Q: A leucine on a target helix lies where the nanobody's binding loops converge. The target is a putative nucleic acid-binding protein with a PIN domain, from Hyphomicrobiales.

Its sequence is: MKVLADTSIWIDHFRRTDGRLAGLLDHGDIVIHPFVIGELLLGRVSKASDMLDELNLLPKATIASNSEVLEFIVKRKLSGLGIGCVDAHLLASTMLTVEATIWTRDKRLLAAARSLKLAADIQ

The starting nanobody is: EVQLLESGGGLVQPGGSLRLSCAASGRTDRVIIMAWFRQAPGKERELVSEILLAGNTDYADSVKGRFTISRDNSKNTLYLQMNSLKPEDTAVYYCNATRMSASGDIDYWGQGTLVTVSS

Co-folded model of the target and the binder:
């Protein structure tokens, strides 16, 4: 089982260590998306290069192309649900990644993930 | 182009079991869903079960508890274990694969395998 943690999960972990994320990291069960890396880097006050190096060691999700995500948004009727473009990229890439689910604390992204049967069973 | 080849169909008595297989080949990267459909004589093709890459499954109500879908990603093979078979399960069973693409999802179909449940 692989878990793609969205930006919200990582931000909370950096503020206060999340034992569930730490456990998944230790077992090699976390996959990361380049857009999550980008959002984390943009929020960094210092040592962004060190963060980039560490996050790049993680296994990567299979990346949906921009055009694939656009078709995915239309096909899966994701319009008007209050999720952003990055969220749609994460959902599409989760669907492409073998044995992967997405973990988020954002209520709207979680609802979309559940409707696609992609939500991780983690709080 | 994804090629799908079903096998494992046949004649079985009510209460019996069969295991269907579907071997996928060709451009199987980005196949996101695999499924079994069936079509009985004179009826529309209906979804029996589907499985996502995440491993999540769904079943038609008429087969829940009796059928089990599974996928071996290393062999690109889809399975359907059919237990407690009934005459109403008689149909041609089709393998289906959905591939994500820049032009939208593309569905591929096998030629089907006949399952007959009869005394």
């Amino acid at each position: 089982m692989k878990v793609l943690a969205d930006t919200s999960i990582w931000i909370d972990h950096f503020r206060r260590t999340d034992g569930r994320l730490a456990g998944l990291l230790d077992h090699g069960d976390i996959v990361i998306h380049p857009f999550v890396i980008g959002e984390l880097l943009l929020g960094r006050v210092s040592k962004a290069s060190d963060m980039l190096d560490e996050l790049n060691l993680l296994p990567k999700a299979t990346i949906a192309s921009n055009s694939e995500v656009l078709e995915f948004i239309v096909k899966r009727k994701l319009s008007g649900l209050g999720i952003g473009c990055v969220d749609a990229h994460l959902l599409a890439s989760t669907m492409l990644t073998v044995e992967a689910t997405i973990w988020t604390r954002d209520k709207r992204l979680l609802a979309a993930a559940r409707s696609l049967k992609l939500a991780a069973d983690i709080q | 182009e994804v090629q799908l080849l079903e096998s494992g169909g046949g004649l079985v008595q009510p209460g019996g079991s069969l295991r269907l297989s579907c071997a996928a080949s060709g451009r199987t990267d980005r196949v996101i869903i695999m499924a079994w459909f069936r079509q009985a004589p004179g009826k529309e093709r209906e979804l029996v079960s589907e499985i996502l890459l995440a491993g999540n499954t769904d079943y038609a109500d008429s087969v829940k508890g009796r059928f089990t879908i599974s996928r071996d990603n290393s062999k690109n093979t889809l399975y359907l274990q059919m237990n407690s078979l009934k005459p109403e399960d008689t149909a041609v069973y089709y393998c289906n694969a959905t591939r994500m693409s820049a032009s939208g999802d593309i569905d591929y179909w096998g030629q089907g395998t006949l399952v007959t449940v009869s005394s």

How do they meet?

A: Numbering sequentially along each chain, that leucine is target Leu96, and binder Arg30, Ile32, Leu53 and Met100 gather around it. Structures and outcomes here are computed rather than measured, with each effect drawn from comparing predicted interfaces.

Q: Does mutating binder Leu53 to Trp, in CDR2, weaken or strengthen predicted binding?

A: It weakens it. Trp keeps Leu's contacts with target Leu96, Val98 and Glu99, reaches Thr97 and hydrogen-bonds to Leu96's backbone. These contacts don't explain the loss. The starting design remains the baseline, our best so far.

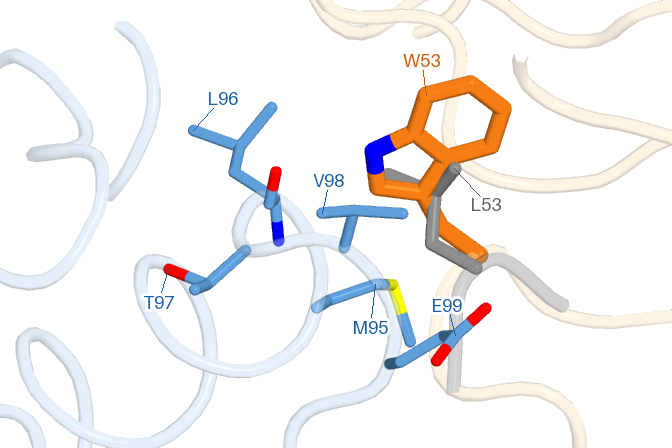
Binder Leu53 to Trp near target Leu96 through Glu99, with the old side chain gray, the new orange and target residues blue. These views use one predicted model apiece and draw its polar contacts as dashes; a bond that most other predictions lack is treated as absent in the text.

Q: If the binder carries Arg30 to Trp in CDR1, does modelled binding get stronger?

A: No, it weakens greatly. Arg30 forms a salt bridge with target Glu68 and a hydrogen bond to Ile63's backbone. The mutant cannot be placed reliably, perhaps because a rigid, neutral ring cannot reproduce those links.

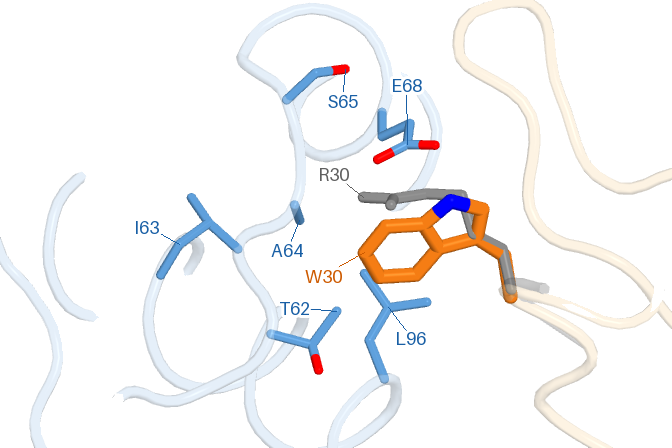
Binder Arg30 to Trp, overlaid on the baseline pose near target Ile63, Glu68 and Leu96.

Q: Would Met100 to Phe, in CDR3, tighten or loosen the predicted grip?

A: Loosen it sharply, leaving no dependable pose. Met100 nestles against target Glu68, Phe72 and Leu96, where a flexible chain may fit better than a broad ring.

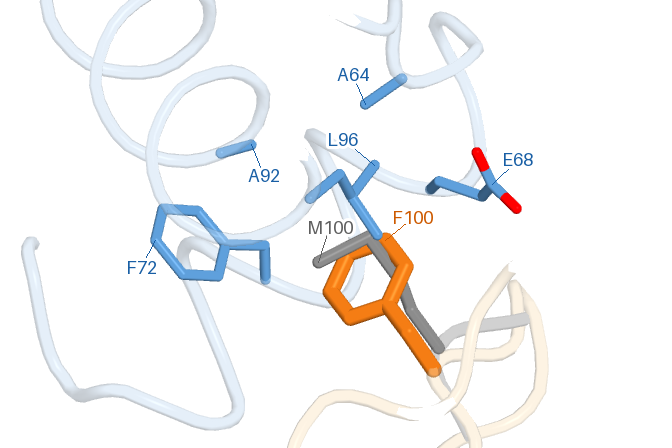
Binder Met100 to Phe near target Glu68, Phe72 and Leu96.

Q: Do Asn56 to Lys in CDR2 and Asp105 to Phe in CDR3 together weaken or strengthen computed binding?

A: They weaken it greatly, and the pose becomes uncertain. Asn56 rests against target Lys117, while Asp105 pairs with target Arg76. Charge repulsion or the missing salt bridge could contribute, but neither mutation is isolated.

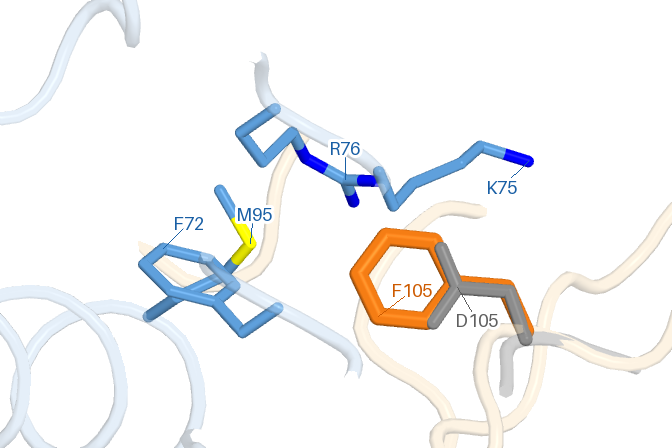
Binder Asp105 to Phe, overlaid on the baseline pose near target Lys75 and Arg76.

Q: With Thr98 to Asp in CDR3, is binding expected to get stronger?

A: Yes, and this becomes the baseline. Thr makes no lasting contact, whereas Asp forms salt bridges with target Lys75 and Arg76, so an acid appears to suit this basic stretch of helix. Binder Asp107 also pairs with Lys75, although binder Asp105 loses its bridge to Arg76.

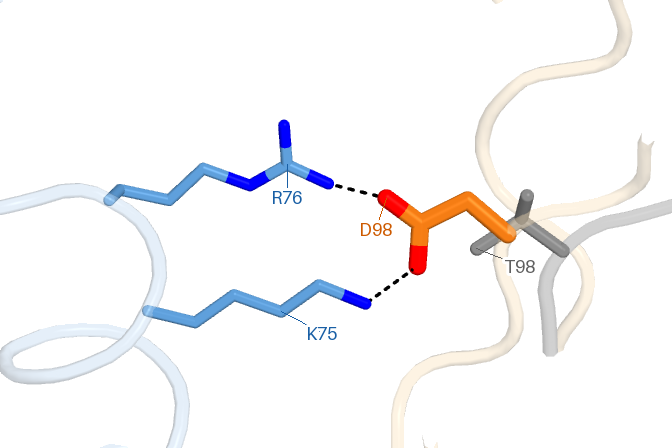
Binder Thr98 to Asp beside target Lys75 and Arg76.

Q: Would binder Asn56 to Arg tighten or loosen the modelled grip?

A: Tighten it, so Arg is kept. Asn hydrogen-bonds to the backbone of target Lys117. Arg instead lies against Lys117 and bonds to Ala119's backbone, suggesting that longer reach helps along this loop. Binder Ala54 also gains a backbone hydrogen bond with target Ala100.

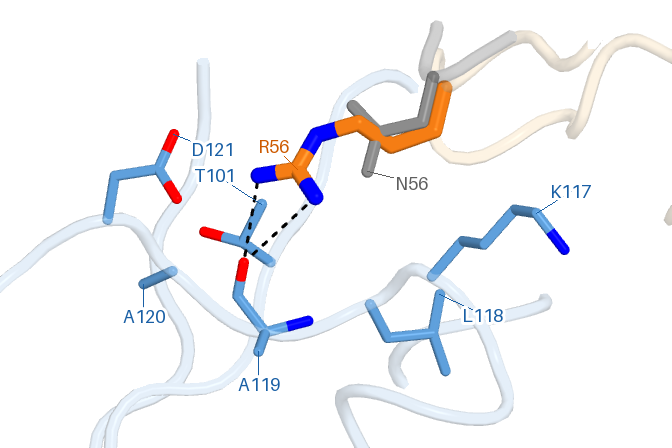
Binder Asn56 to Arg near target Lys117, Ala119 and Asp121.

Q: Does Leu52 to Asn, in CDR2, weaken or strengthen predicted binding?

A: It strengthens it and joins the baseline. A hydrophobic contact with target Met95 gives way to a hydrogen bond with Lys117's backbone. That apparently outweighs losing binder Ala54's backbone bond and binder Asp58's salt bridge to Lys117.

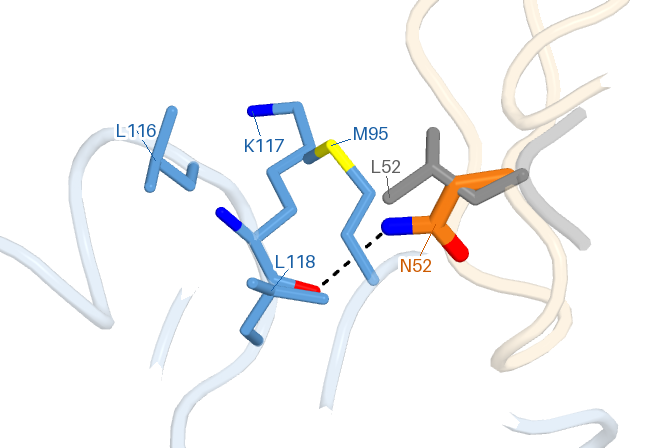
Binder Leu52 to Asn near target Met95 and Lys117.

Q: If CDR3 carries Ser103 to Arg, does computed binding get stronger?

A: No, it stays about the same, and Ser remains. Both residues only graze target Glu71, so the added positive charge yields no salt bridge.

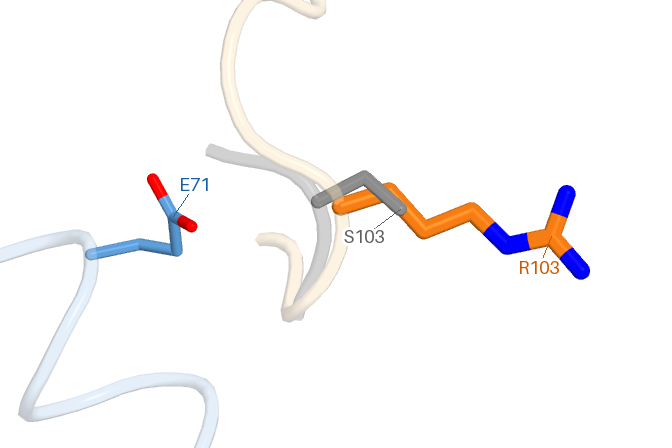
Binder Ser103 to Arg beside target Glu71.

Q: Would the neighbouring Ala102 to Ser tighten or loosen the predicted grip?

A: Neither, likely. Either small residue sits against target Ser67, and the hydroxyl adds no hydrogen bond across the interface. Ala stays.

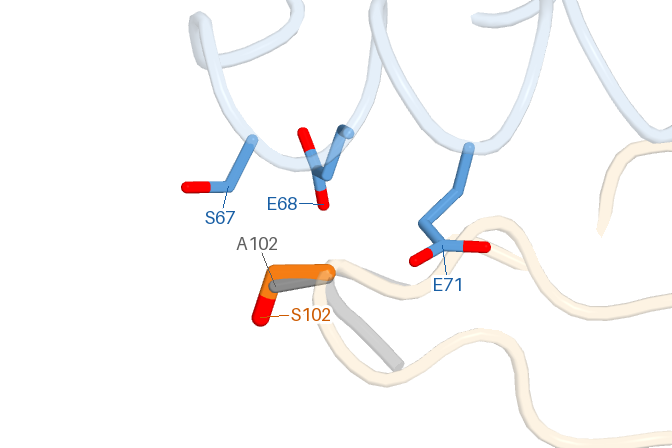
Binder Ala102 to Ser near target Ser67, Glu68 and Glu71.

Q: Do Gly55 to Leu and Thr57 to Ala, both in CDR2, weaken or strengthen modelled binding?

A: They strengthen it, and both carry forward. Gly55 has no steady partner, but Leu leans on target Glu99. Binder framework residue Asn73 also gains a hydrogen bond to Glu99 and contact with target Val98. Position 57 only brushes target Lys117 either way. The added packing may explain the gain, though neither mutation can take sole credit.

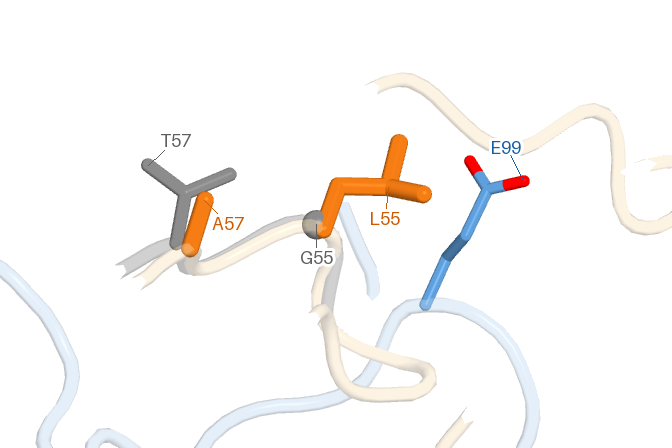
Binder Gly55 to Leu and Thr57 to Ala, with target Glu99.

Q: If the binder carries Arg56 to Asn plus Asp107 to Ile in CDR3, does predicted binding get stronger?

A: No, it holds about level, and the baseline stands. By now Arg56 bonds to the backbones of target Lys117 and Ala119 and forms a salt bridge with Asp121. Asn keeps only the bond and packing with Lys117. Binder position 107 has no steady contact here as Asp or Ile, so the contacts leave the even result unexplained.

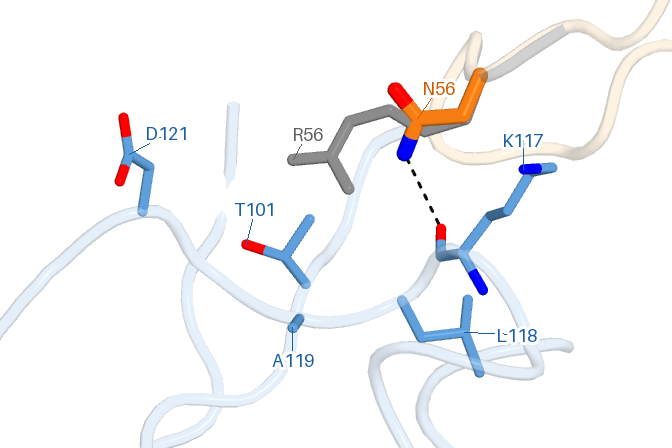
Binder Arg56 to Asn near target Lys117, Ala119 and Asp121.

Q: Would binder Asn52 to Gly with Arg56 to Ser tighten or loosen the computed grip?

A: Loosen it greatly, with no trustworthy pose. Both original side chains hydrogen-bond to the target loop around Lys117. Gly has no side chain and Ser may be too short, but their effects cannot be separated.

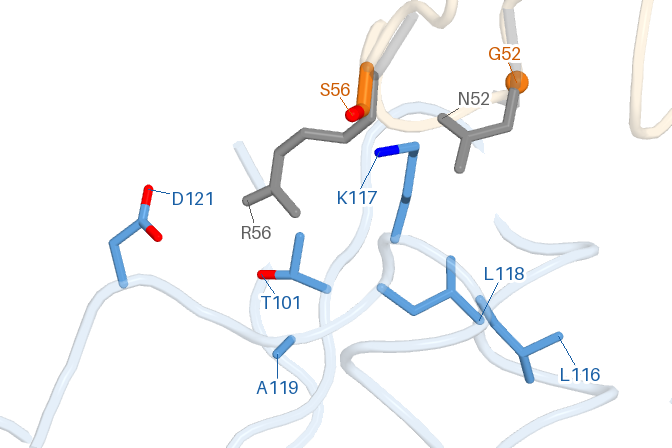
Binder Asn52 to Gly and Arg56 to Ser, overlaid on the baseline pose near target Lys117 and Asp121.

Q: Does binder Arg56 to Gln weaken or strengthen predicted binding?

A: It weakens it. Gln still rests on target Lys117 but loses the backbone hydrogen bonds and the Asp121 salt bridge. Charge may not be the whole story, since the mutant with neutral Asn56 and Ile107 keeps the Lys117 bond and holds level.

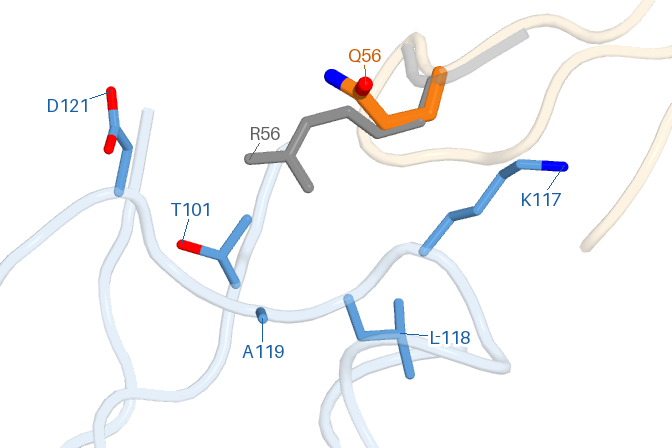
Binder Arg56 to Gln near target Lys117, Ala119 and Asp121.

Q: With binder Asn52 to Leu and Arg56 to Asn, does modelled binding get stronger?

A: No, it weakens sharply, and the binder's placement is unclear. Leu cannot make Asn52's side-chain hydrogen bond to target Lys117, and Asn lacks Arg's reach toward Asp121. Yet the starting design has this same pair, so the surrounding mutations probably matter.

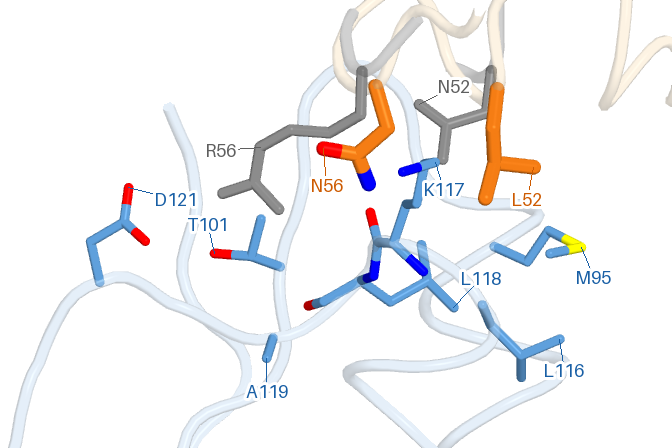
Binder Asn52 to Leu and Arg56 to Asn, overlaid on the baseline pose near target Met95, Lys117 and Asp121.

Q: Would binder Asn52 to Asp with Leu55 to Asn tighten or loosen the predicted grip?

A: Loosen it greatly. Asp52 scarcely reaches target Lys117, Asn55 loses Leu's contact with target Glu99, and binder Arg56 loses its salt bridge. Unlike Asn, charged Asp cannot donate a side-chain hydrogen bond to a backbone carbonyl, which may be part of the cost.

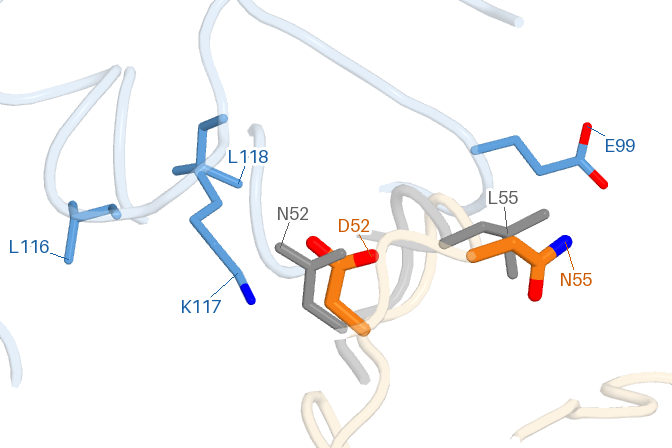
Binder Asn52 to Asp and Leu55 to Asn near target Glu99 and Lys117.

Q: Do binder Leu55 to Met and Ala102 to Leu weaken or strengthen computed binding?

A: They weaken it greatly. Met only skims target Glu99, and binder Asn73 loses its hydrogen bond there. Leu102 settles against target Ser67, which Ala now merely grazes. The losses around Glu99 may dominate, but either mutation could be responsible.

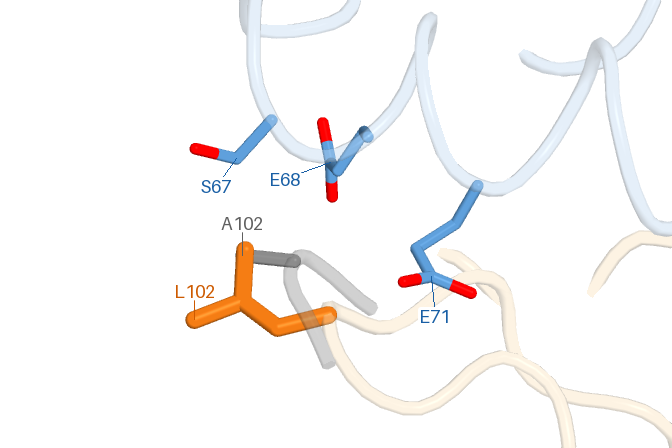
Binder Ala102 to Leu near target Ser67, Glu68 and Glu71.

Q: Which design comes out best overall?

A: The one combining Leu52 to Asn, Gly55 to Leu, Asn56 to Arg, Thr57 to Ala and Thr98 to Asp. It is predicted to bind far better than the start, with a confidently modelled interface.

Its sequence is: EVQLLESGGGLVQPGGSLRLSCAASGRTDRVIIMAWFRQAPGKERELVSEINLALRADYADSVKGRFTISRDNSKNTLYLQMNSLKPEDTAVYYCNADRMSASGDIDYWGQGTLVTVSS

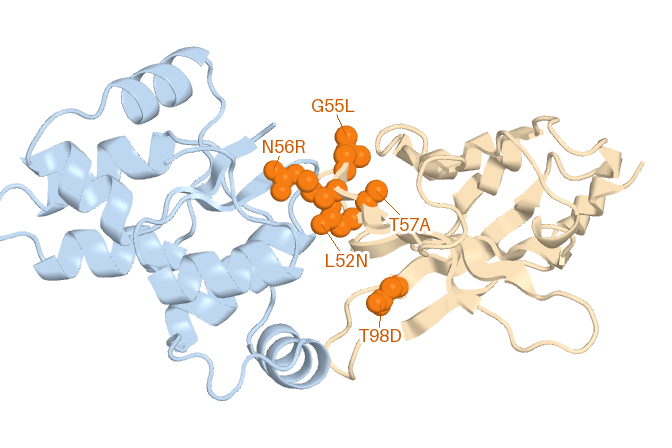
The whole final complex, with the target pale blue, the binder pale orange and side chains that differ from the start as orange spheres.

Q: What does this target want from a binder?

A: Around target Leu96, the predictions favor keeping binder Arg30, which also pairs with target Glu68, and the nonaromatic hydrophobic residues Leu53 and Met100. Binder Ile32 packs there too, but is untested. Facing target Lys75 and Arg76, they favor acids: Asp98, alongside the retained Asp105. Along the target's Lys117 loop, they favor the hydrogen-bond donors Asn52 and Arg56. Near target Glu99, they favor Leu55, introduced together with Ala57, with framework Asn73 adding a hydrogen bond.

They argue against bulky aromatics at binder positions 30, 53 and 100, against Gln at 56, and against replacing Asn52 and Arg56 together. At the fringe, Ser102 and Arg103 offer no clear predicted gain.